# Mutating a nanobody against a helix-turn-helix domain-containing protein

Target, a helix-turn-helix domain-containing protein from Pseudomonadota: MARGHAQRGNDADLLALADTVRAARTDANLTQADLALVSGVGRDTIIALENGRPGVSLGSALRVLKGLGLTLAPVPRR

Starting nanobody, numbered sequentially along the chain: QVQLVETGGGLVQPGGSLRLSCTASGFTLSRYINTWYRQAPGKQRELVAVIGPNGEFKNYTDSVRGRFTISRDNTKNMVYLQMNSLKPEDTAVYYCNVIGSSSWGQGTQVTVSS

The predicted pose of the binder on its target:
Amino acid sequence: MARGHAQRGNDADLLALADTVRAARTDANLTQADLALVSGVGRDTIIALENGRPGVSLGSALRVLKGLGLTLAPVPRR
Amino acid sequence: QVQLVETGGGLVQPGGSLRLSCTASGFTLSRYINTWYRQAPGKQRELVAVIGPNGEFKNYTDSVRGRFTISRDNTKNMVYLQMNSLKPEDTAVYYCNVIGSSSWGQGTQVTVSS
């Protein structure tokens, strides 16, 4: 069974962010454990982020994105 | 074109020390998070150490923490791995890289044996 942080979320925006992080991580040939080391966050945080879970702190998400050479910016809703 | 060259490997007795060096051509290492990986025969490549662009952020896998030190010299475009208190379990080919690169050098062999 999946642990709470490994369960898929249901927010479309968080899932889109999750897919972006996973793609960037796999393109960089990093495991989730590797990205945790690179970003200075826990591995469970990486797993939760890549499953679109709510409750990942904005600070942690930004550290992960910066470790992948990315940033976060608001965009207008369509 | 990115090219990474690892040097400094060798044969050393348990408890000994080695210093590995990483140089790059075709790009500036200081713009990237720099990494050291190792791969023992029959095992998956594992991340060993990372260092941020300004050198103030460093992290290590648990098995080497306290024994290995990653550092960089941006004026020479070099990254180093100081390996102290070496154990037979540290025997591997060591590779340097940067986050975002899929290109690998040939690595440098480290062998810890009595």

Everything said here about structures and binding comes from computed predictions, not measurements.

## Step 1: I33→F

What happened to predicted binding with I33→F, in the nanobody's CDR1, was that it went up sharply. The starting design had no reliable docked position, whereas F33 settled against V38, K66 and G67 on the target's helices. Glycine has no side chain, so a flat ring can lie close to the helix there while also meeting valine and the hydrocarbon part of lysine. Branched isoleucine probably could not cover that surface. This design became the current lead.

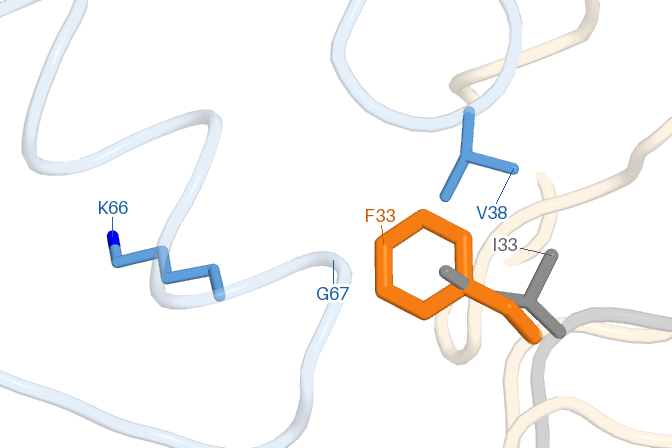
I33→F beside target V38, K66 and G67, with the old side chain gray, the new one orange and target residues blue. Here and below, any dashes link polar atoms that lie close in one sampled model; the text counts only contacts that most of the models share.

## Step 2: N59→S

When it came to N59→S in CDR2, modeled binding got much worse. N59 had rested against target L37 and hydrogen-bonded to its backbone, and with serine the nanobody no longer docked convincingly. Serine can form hydrogen bonds too, but it was presumably too short to do both jobs. N59 stayed.

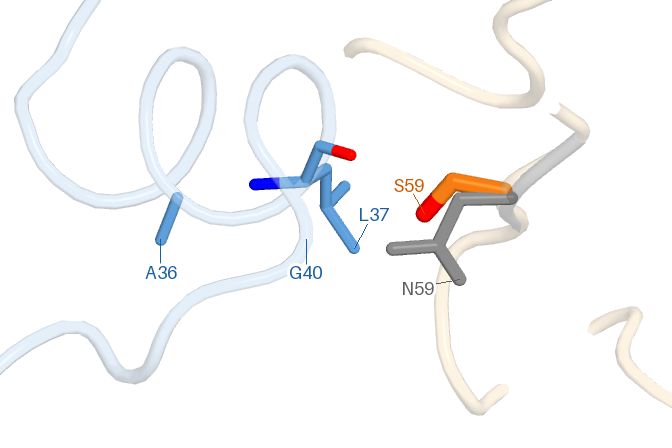
N59→S laid onto the earlier design's pose, near target A36, L37 and G40.

## Step 3: F57→Q

The predicted interface after F57→Q, also in CDR2, was plausibly less stable. F57 had covered target V38, S39 and G40, where a helix runs into a loop, while glutamine only grazed S39. A flexible, polar side chain seemed a poor substitute for a rigid ring on this patch, and it was dropped.

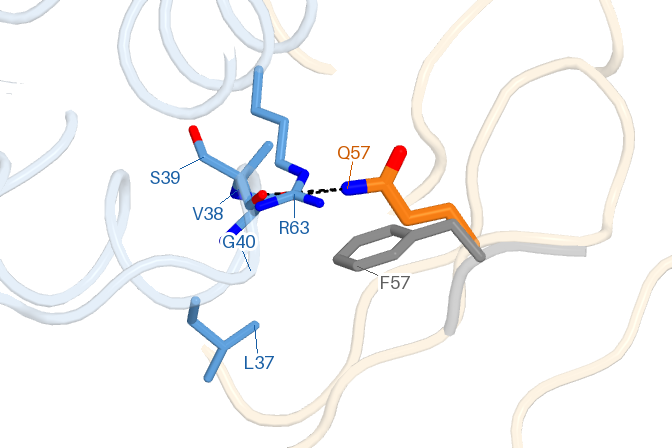
F57→Q with target L37, V38, S39, G40 and R63.

## Step 4: F33→T

What was modeled next was F33→T, and it appeared to impair binding. Threonine made a hydrogen bond to the backbone of target G67, and the nanobody's I99 picked up target L68, but the ring's packing against V38, K66 and G67 was gone. The new contacts apparently did not make up for that nonpolar coverage, so F33 was kept.

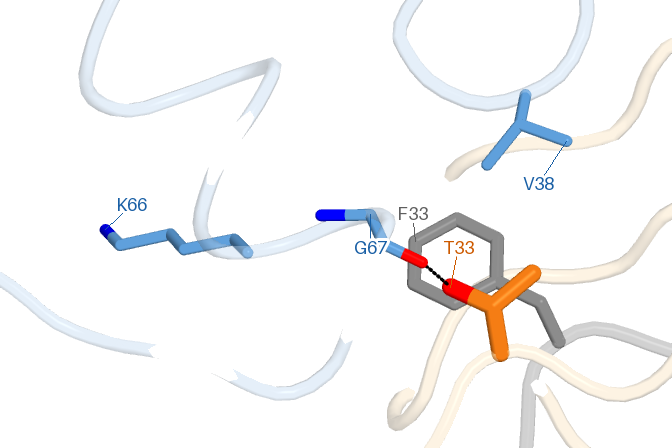
F33→T with target V38, K66 and G67.

## Step 5: F33→W

With F33→W, predicted binding went down. Tryptophan still lay against target V38 and G67 but missed K66, and the nanobody's F57 lost its contact with target S39. The larger ring may have shifted how the nanobody sat, which would mean that aromatic character alone was not enough. The current lead was unchanged.

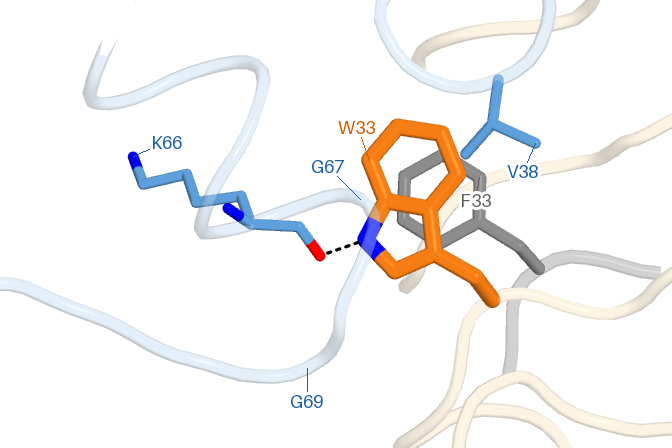
F33→W with target V38, K66, G67 and G69.

## Step 6: F57→W

As for F57→W, computed binding got worse. Tryptophan kept the contact with target G40 and hydrogen-bonded to the backbone of V38, but gave up the packing on V38 and S39. The nanobody's V50 gained a contact with target L37. The trade suggested that the snug fit of phenylalanine was worth more than these additions, and F57 stayed.

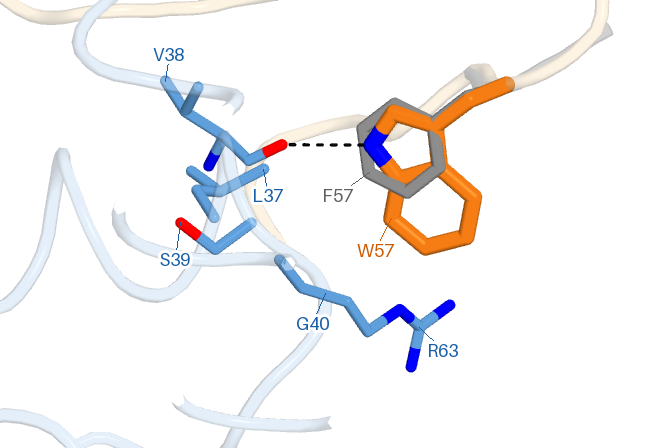
F57→W with target L37, V38, S39, G40 and R63.

## Step 7: N54→D

The modeled interface after N54→D in CDR2 was plausibly more stable. Neither asparagine nor aspartate held a consistent contact with the target, though the nanobody's I99 now reached target V38. The added negative charge might have affected the loop's shape or its longer-range attraction to the target, but the contacts did not establish a cause. D54 joined F33 in the current lead.

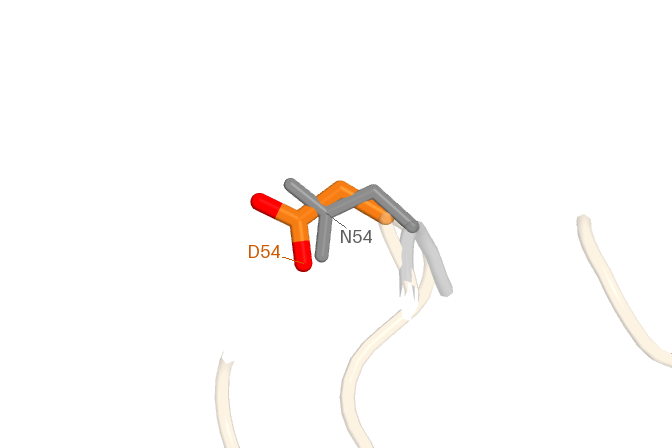
N54→D, with no target residue close enough to be drawn.

## Step 8: V50→I

Modeled here was V50→I in CDR2, and it appeared to impair binding severely. V50 had sat against target V38, and the isoleucine variant had no dependable binding position. Isoleucine is just one carbon larger and equally nonpolar, so the likeliest reading was that there was no spare room at this spot. Valine was retained.

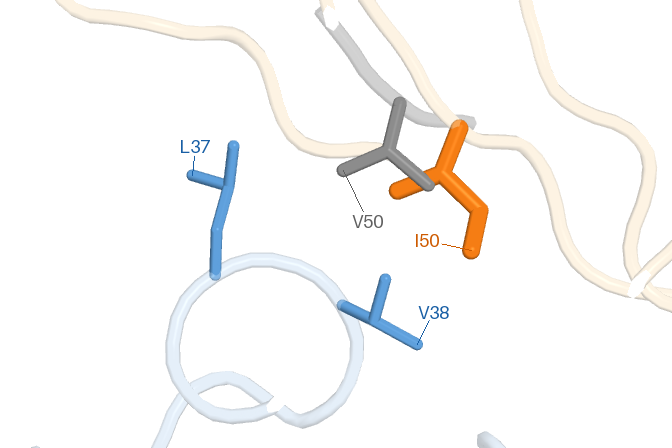
V50→I with target L37 and V38.

## Step 9: I99→V and S102→L

What happened with I99→V and S102→L, both in CDR3, was that predicted binding went up. I99 had touched target L30 and V38, and the shorter valine kept only V38. S102 had made no lasting contact, while leucine brushed target D27, A28 and N29.

The smaller residue may have eased the fit, or leucine may have added a little coverage at the edge, but neither mutation was tested alone. Both were carried forward, giving a current lead with F33, D54, V99 and L102.

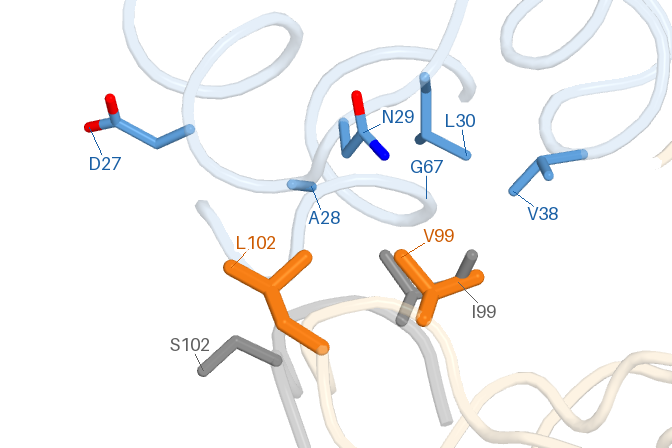
I99→V and S102→L with target D27, A28, N29, L30, V38 and G67.

## Step 10: F57→I and N59→R

When it came to F57→I together with N59→R, modeled binding got far worse. I57 held no stable contact where the ring had covered target V38, S39 and G40. R59 lay against target L37 and G40, but its hydrogen bond went to the backbone of V38, replacing the one asparagine had made to L37. The nanobody's V50 and L102 also gained packing on target L37 and A28, respectively. Either the missing ring or the relocated bond could have been responsible, and the pair was discarded.

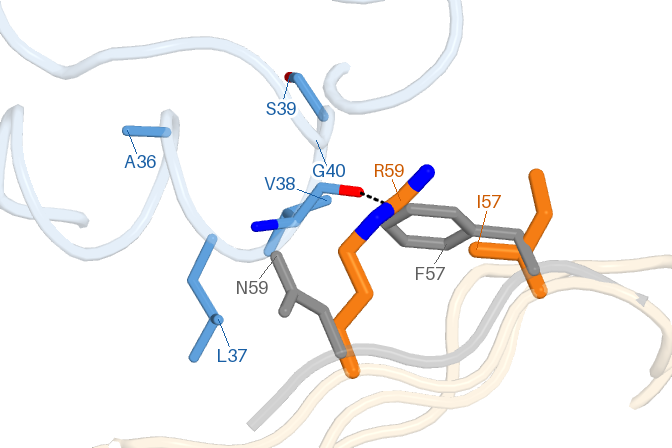
F57→I and N59→R with target A36, L37, V38, S39 and G40.

## Step 11: F33→W

The predicted interface after F33→W, this time on the updated lead, was plausibly much less stable. As in step 5, tryptophan reached target V38 and G67 and lost K66. That again pointed to a poorer fit for the bigger ring, although the contacts did not explain why the penalty was larger now. F33 remained.

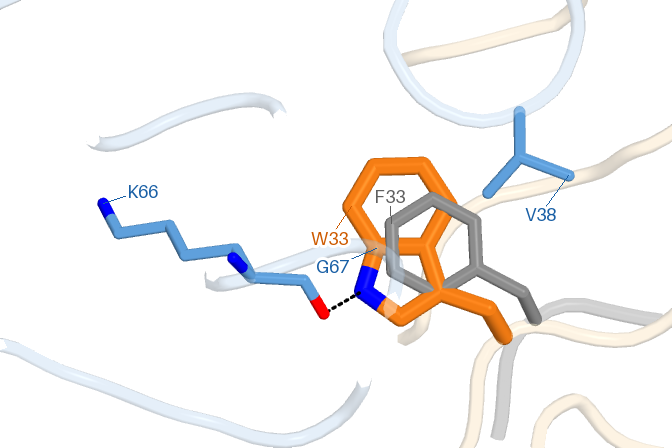
F33→W with target V38, K66 and G67.

## Step 12: F57→Y and G100→V

The next model combined F57→Y with G100→V in CDR3, and the pair appeared to impair binding greatly. Tyrosine kept the packing on target V38 and G40, lost S39, and hydrogen-bonded to the backbone of L37 and G40. G100 had only skimmed target A28, whereas V100 pressed against target L68, and the nanobody's L102 settled onto A28.

These added contacts did not explain the drop. Burying a hydroxyl costs it its surrounding water, and replacing glycine can strain a loop, so either mutation could have been at fault. Neither was kept.

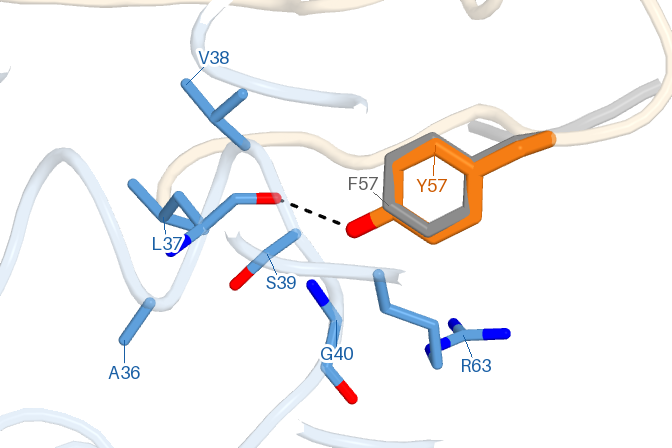
F57→Y with target A36, L37, V38, S39, G40 and R63.

## Step 13: F33→P and G100→D

With F33→P and G100→D, predicted binding fell steeply. No credible complex emerged to replace the one in which F33 covered target V38, K66 and G67 and G100 lightly touched target A28. Proline removed the ring and restricted the CDR1 backbone, while aspartate put a charge in place of a flexible glycine. Their effects could not be separated, and the current lead stood.

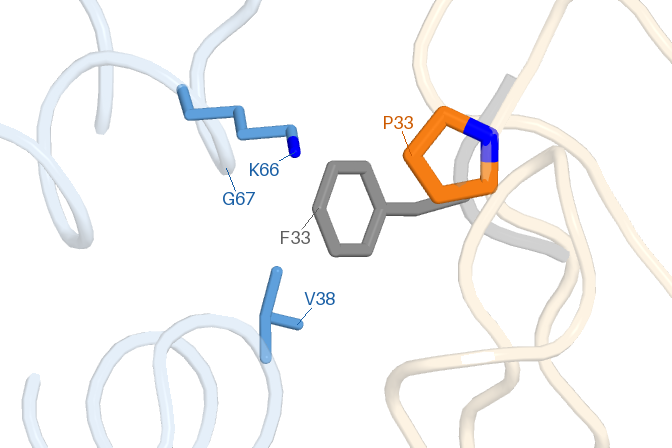
F33→P laid onto the earlier design's pose, near target V38, K66 and G67.

## Step 14: F57→A

Turning to F57→A, computed binding got much worse. Alanine made no sustained contact with the target, leaving V38, S39 and G40 without the ring, although the nanobody's V50 gained target L37. Because alanine essentially trims the side chain away, this was good evidence that the ring itself supported the modeled interface. It was left in place.

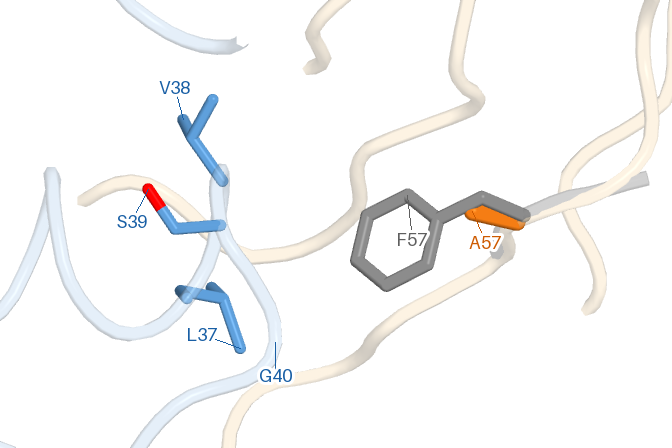
F57→A with target L37, V38, S39 and G40.

## Step 15: N59→L

The modeled interface after N59→L was plausibly far less stable, with no well-defined docking left. Leucine is close to asparagine in size, but its side chain cannot hydrogen-bond to the backbone of target L37. Taken with the serine result, this suggested that the position needed both reach and a polar tip. N59 stayed.

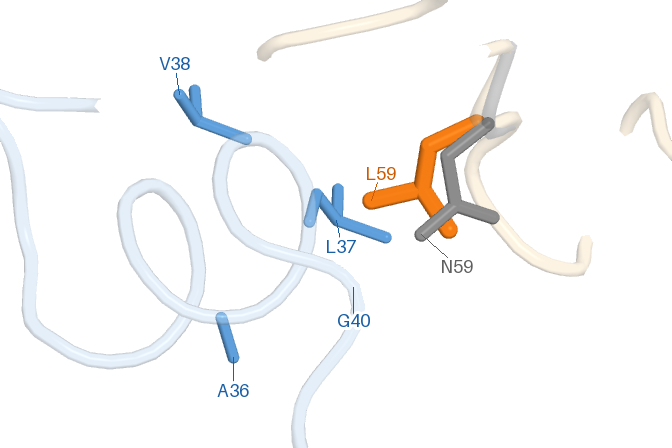
N59→L laid onto the earlier design's pose, near target A36, L37, V38 and G40.

## Step 16: F57→I

What was modeled in this case was F57→I alone, and it appeared to impair binding heavily. Isoleucine made only glancing contact with target V38 and none with S39 or G40. A new salt bridge between the nanobody's D54 and target K66 did not rescue it.

A nonpolar side chain without the ring's shape evidently fell short, so the mutation was dropped. It could also have accounted for the loss in step 10, which left the effect of N59→R unresolved.

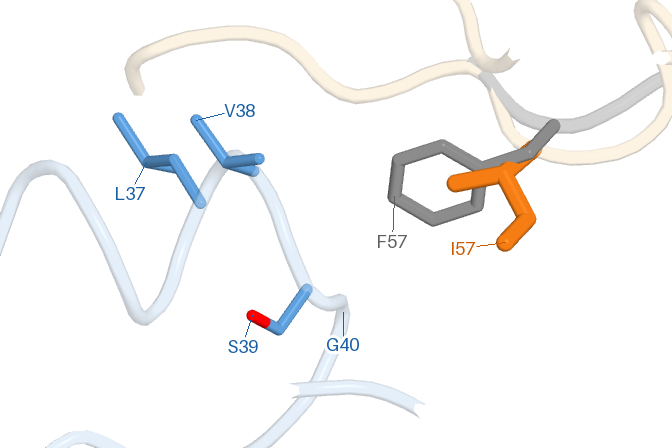
F57→I with target L37, V38, S39 and G40.

## Step 17: F33→T

What happened with F33→T on the updated lead was that predicted binding went down. Much as in step 4, threonine hydrogen-bonded to the backbone of target G67 and the nanobody's V99 gained target L68, while the ring's contacts with V38, K66 and G67 disappeared. The same exchange had now lost out in both backgrounds, and F33 was kept.

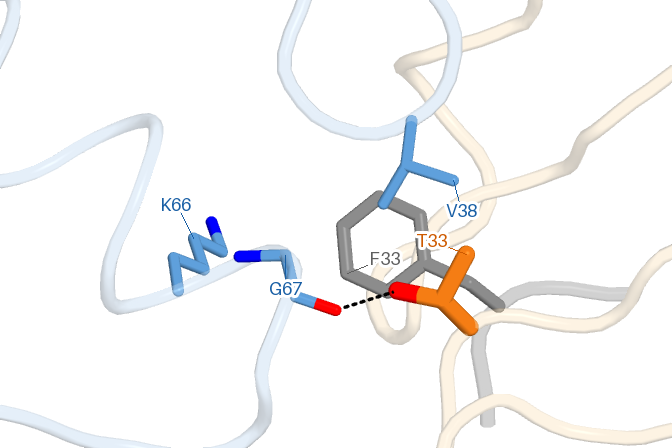
F33→T with target V38, K66 and G67.

## The best design and what this target wants

The best design was the one from step 9, carrying I33→F, N54→D, I99→V and S102→L. It was predicted to bind far better than the start, with moderate confidence in the modeled interface.

Final sequence: QVQLVETGGGLVQPGGSLRLSCTASGFTLSRYFNTWYRQAPGKQRELVAVIGPDGEFKNYTDSVRGRFTISRDNTKNMVYLQMNSLKPEDTAVYYCNVVGSLSWGQGTQVTVSS

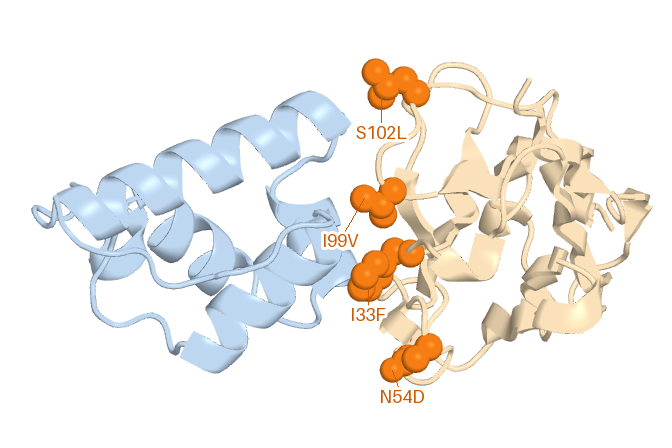
The whole final complex, with the target pale blue, the nanobody pale orange and side chains that differ from the start as orange spheres.

The predictions favored a close-fitting, mostly nonpolar surface around target L37 and V38. The nanobody's F33, V50, F57 and V99 all met V38, with F33 extending to target K66 and G67, and F57 to target S39 and G40. The nanobody's own L47, an unmutated framework residue, lay against target D34 and L37.

The preferred side chains were phenylalanine at nanobody positions 33 and 57, a compact valine at 50, and asparagine at 59, which both packed on target L37 and bonded to its backbone. D54 helped in the models without a steady contact of its own, and V99 and L102 were supported only as a pair.

The predictions argued against swapping either phenylalanine for tryptophan or for a smaller aliphatic or polar residue, enlarging V50, or taking away the amide of N59. G100 was replaced only alongside other mutations, so its role remained open. Above all, the models favored preserving the fit of the two rings, since no new hydrogen bond or salt bridge made up for losing it.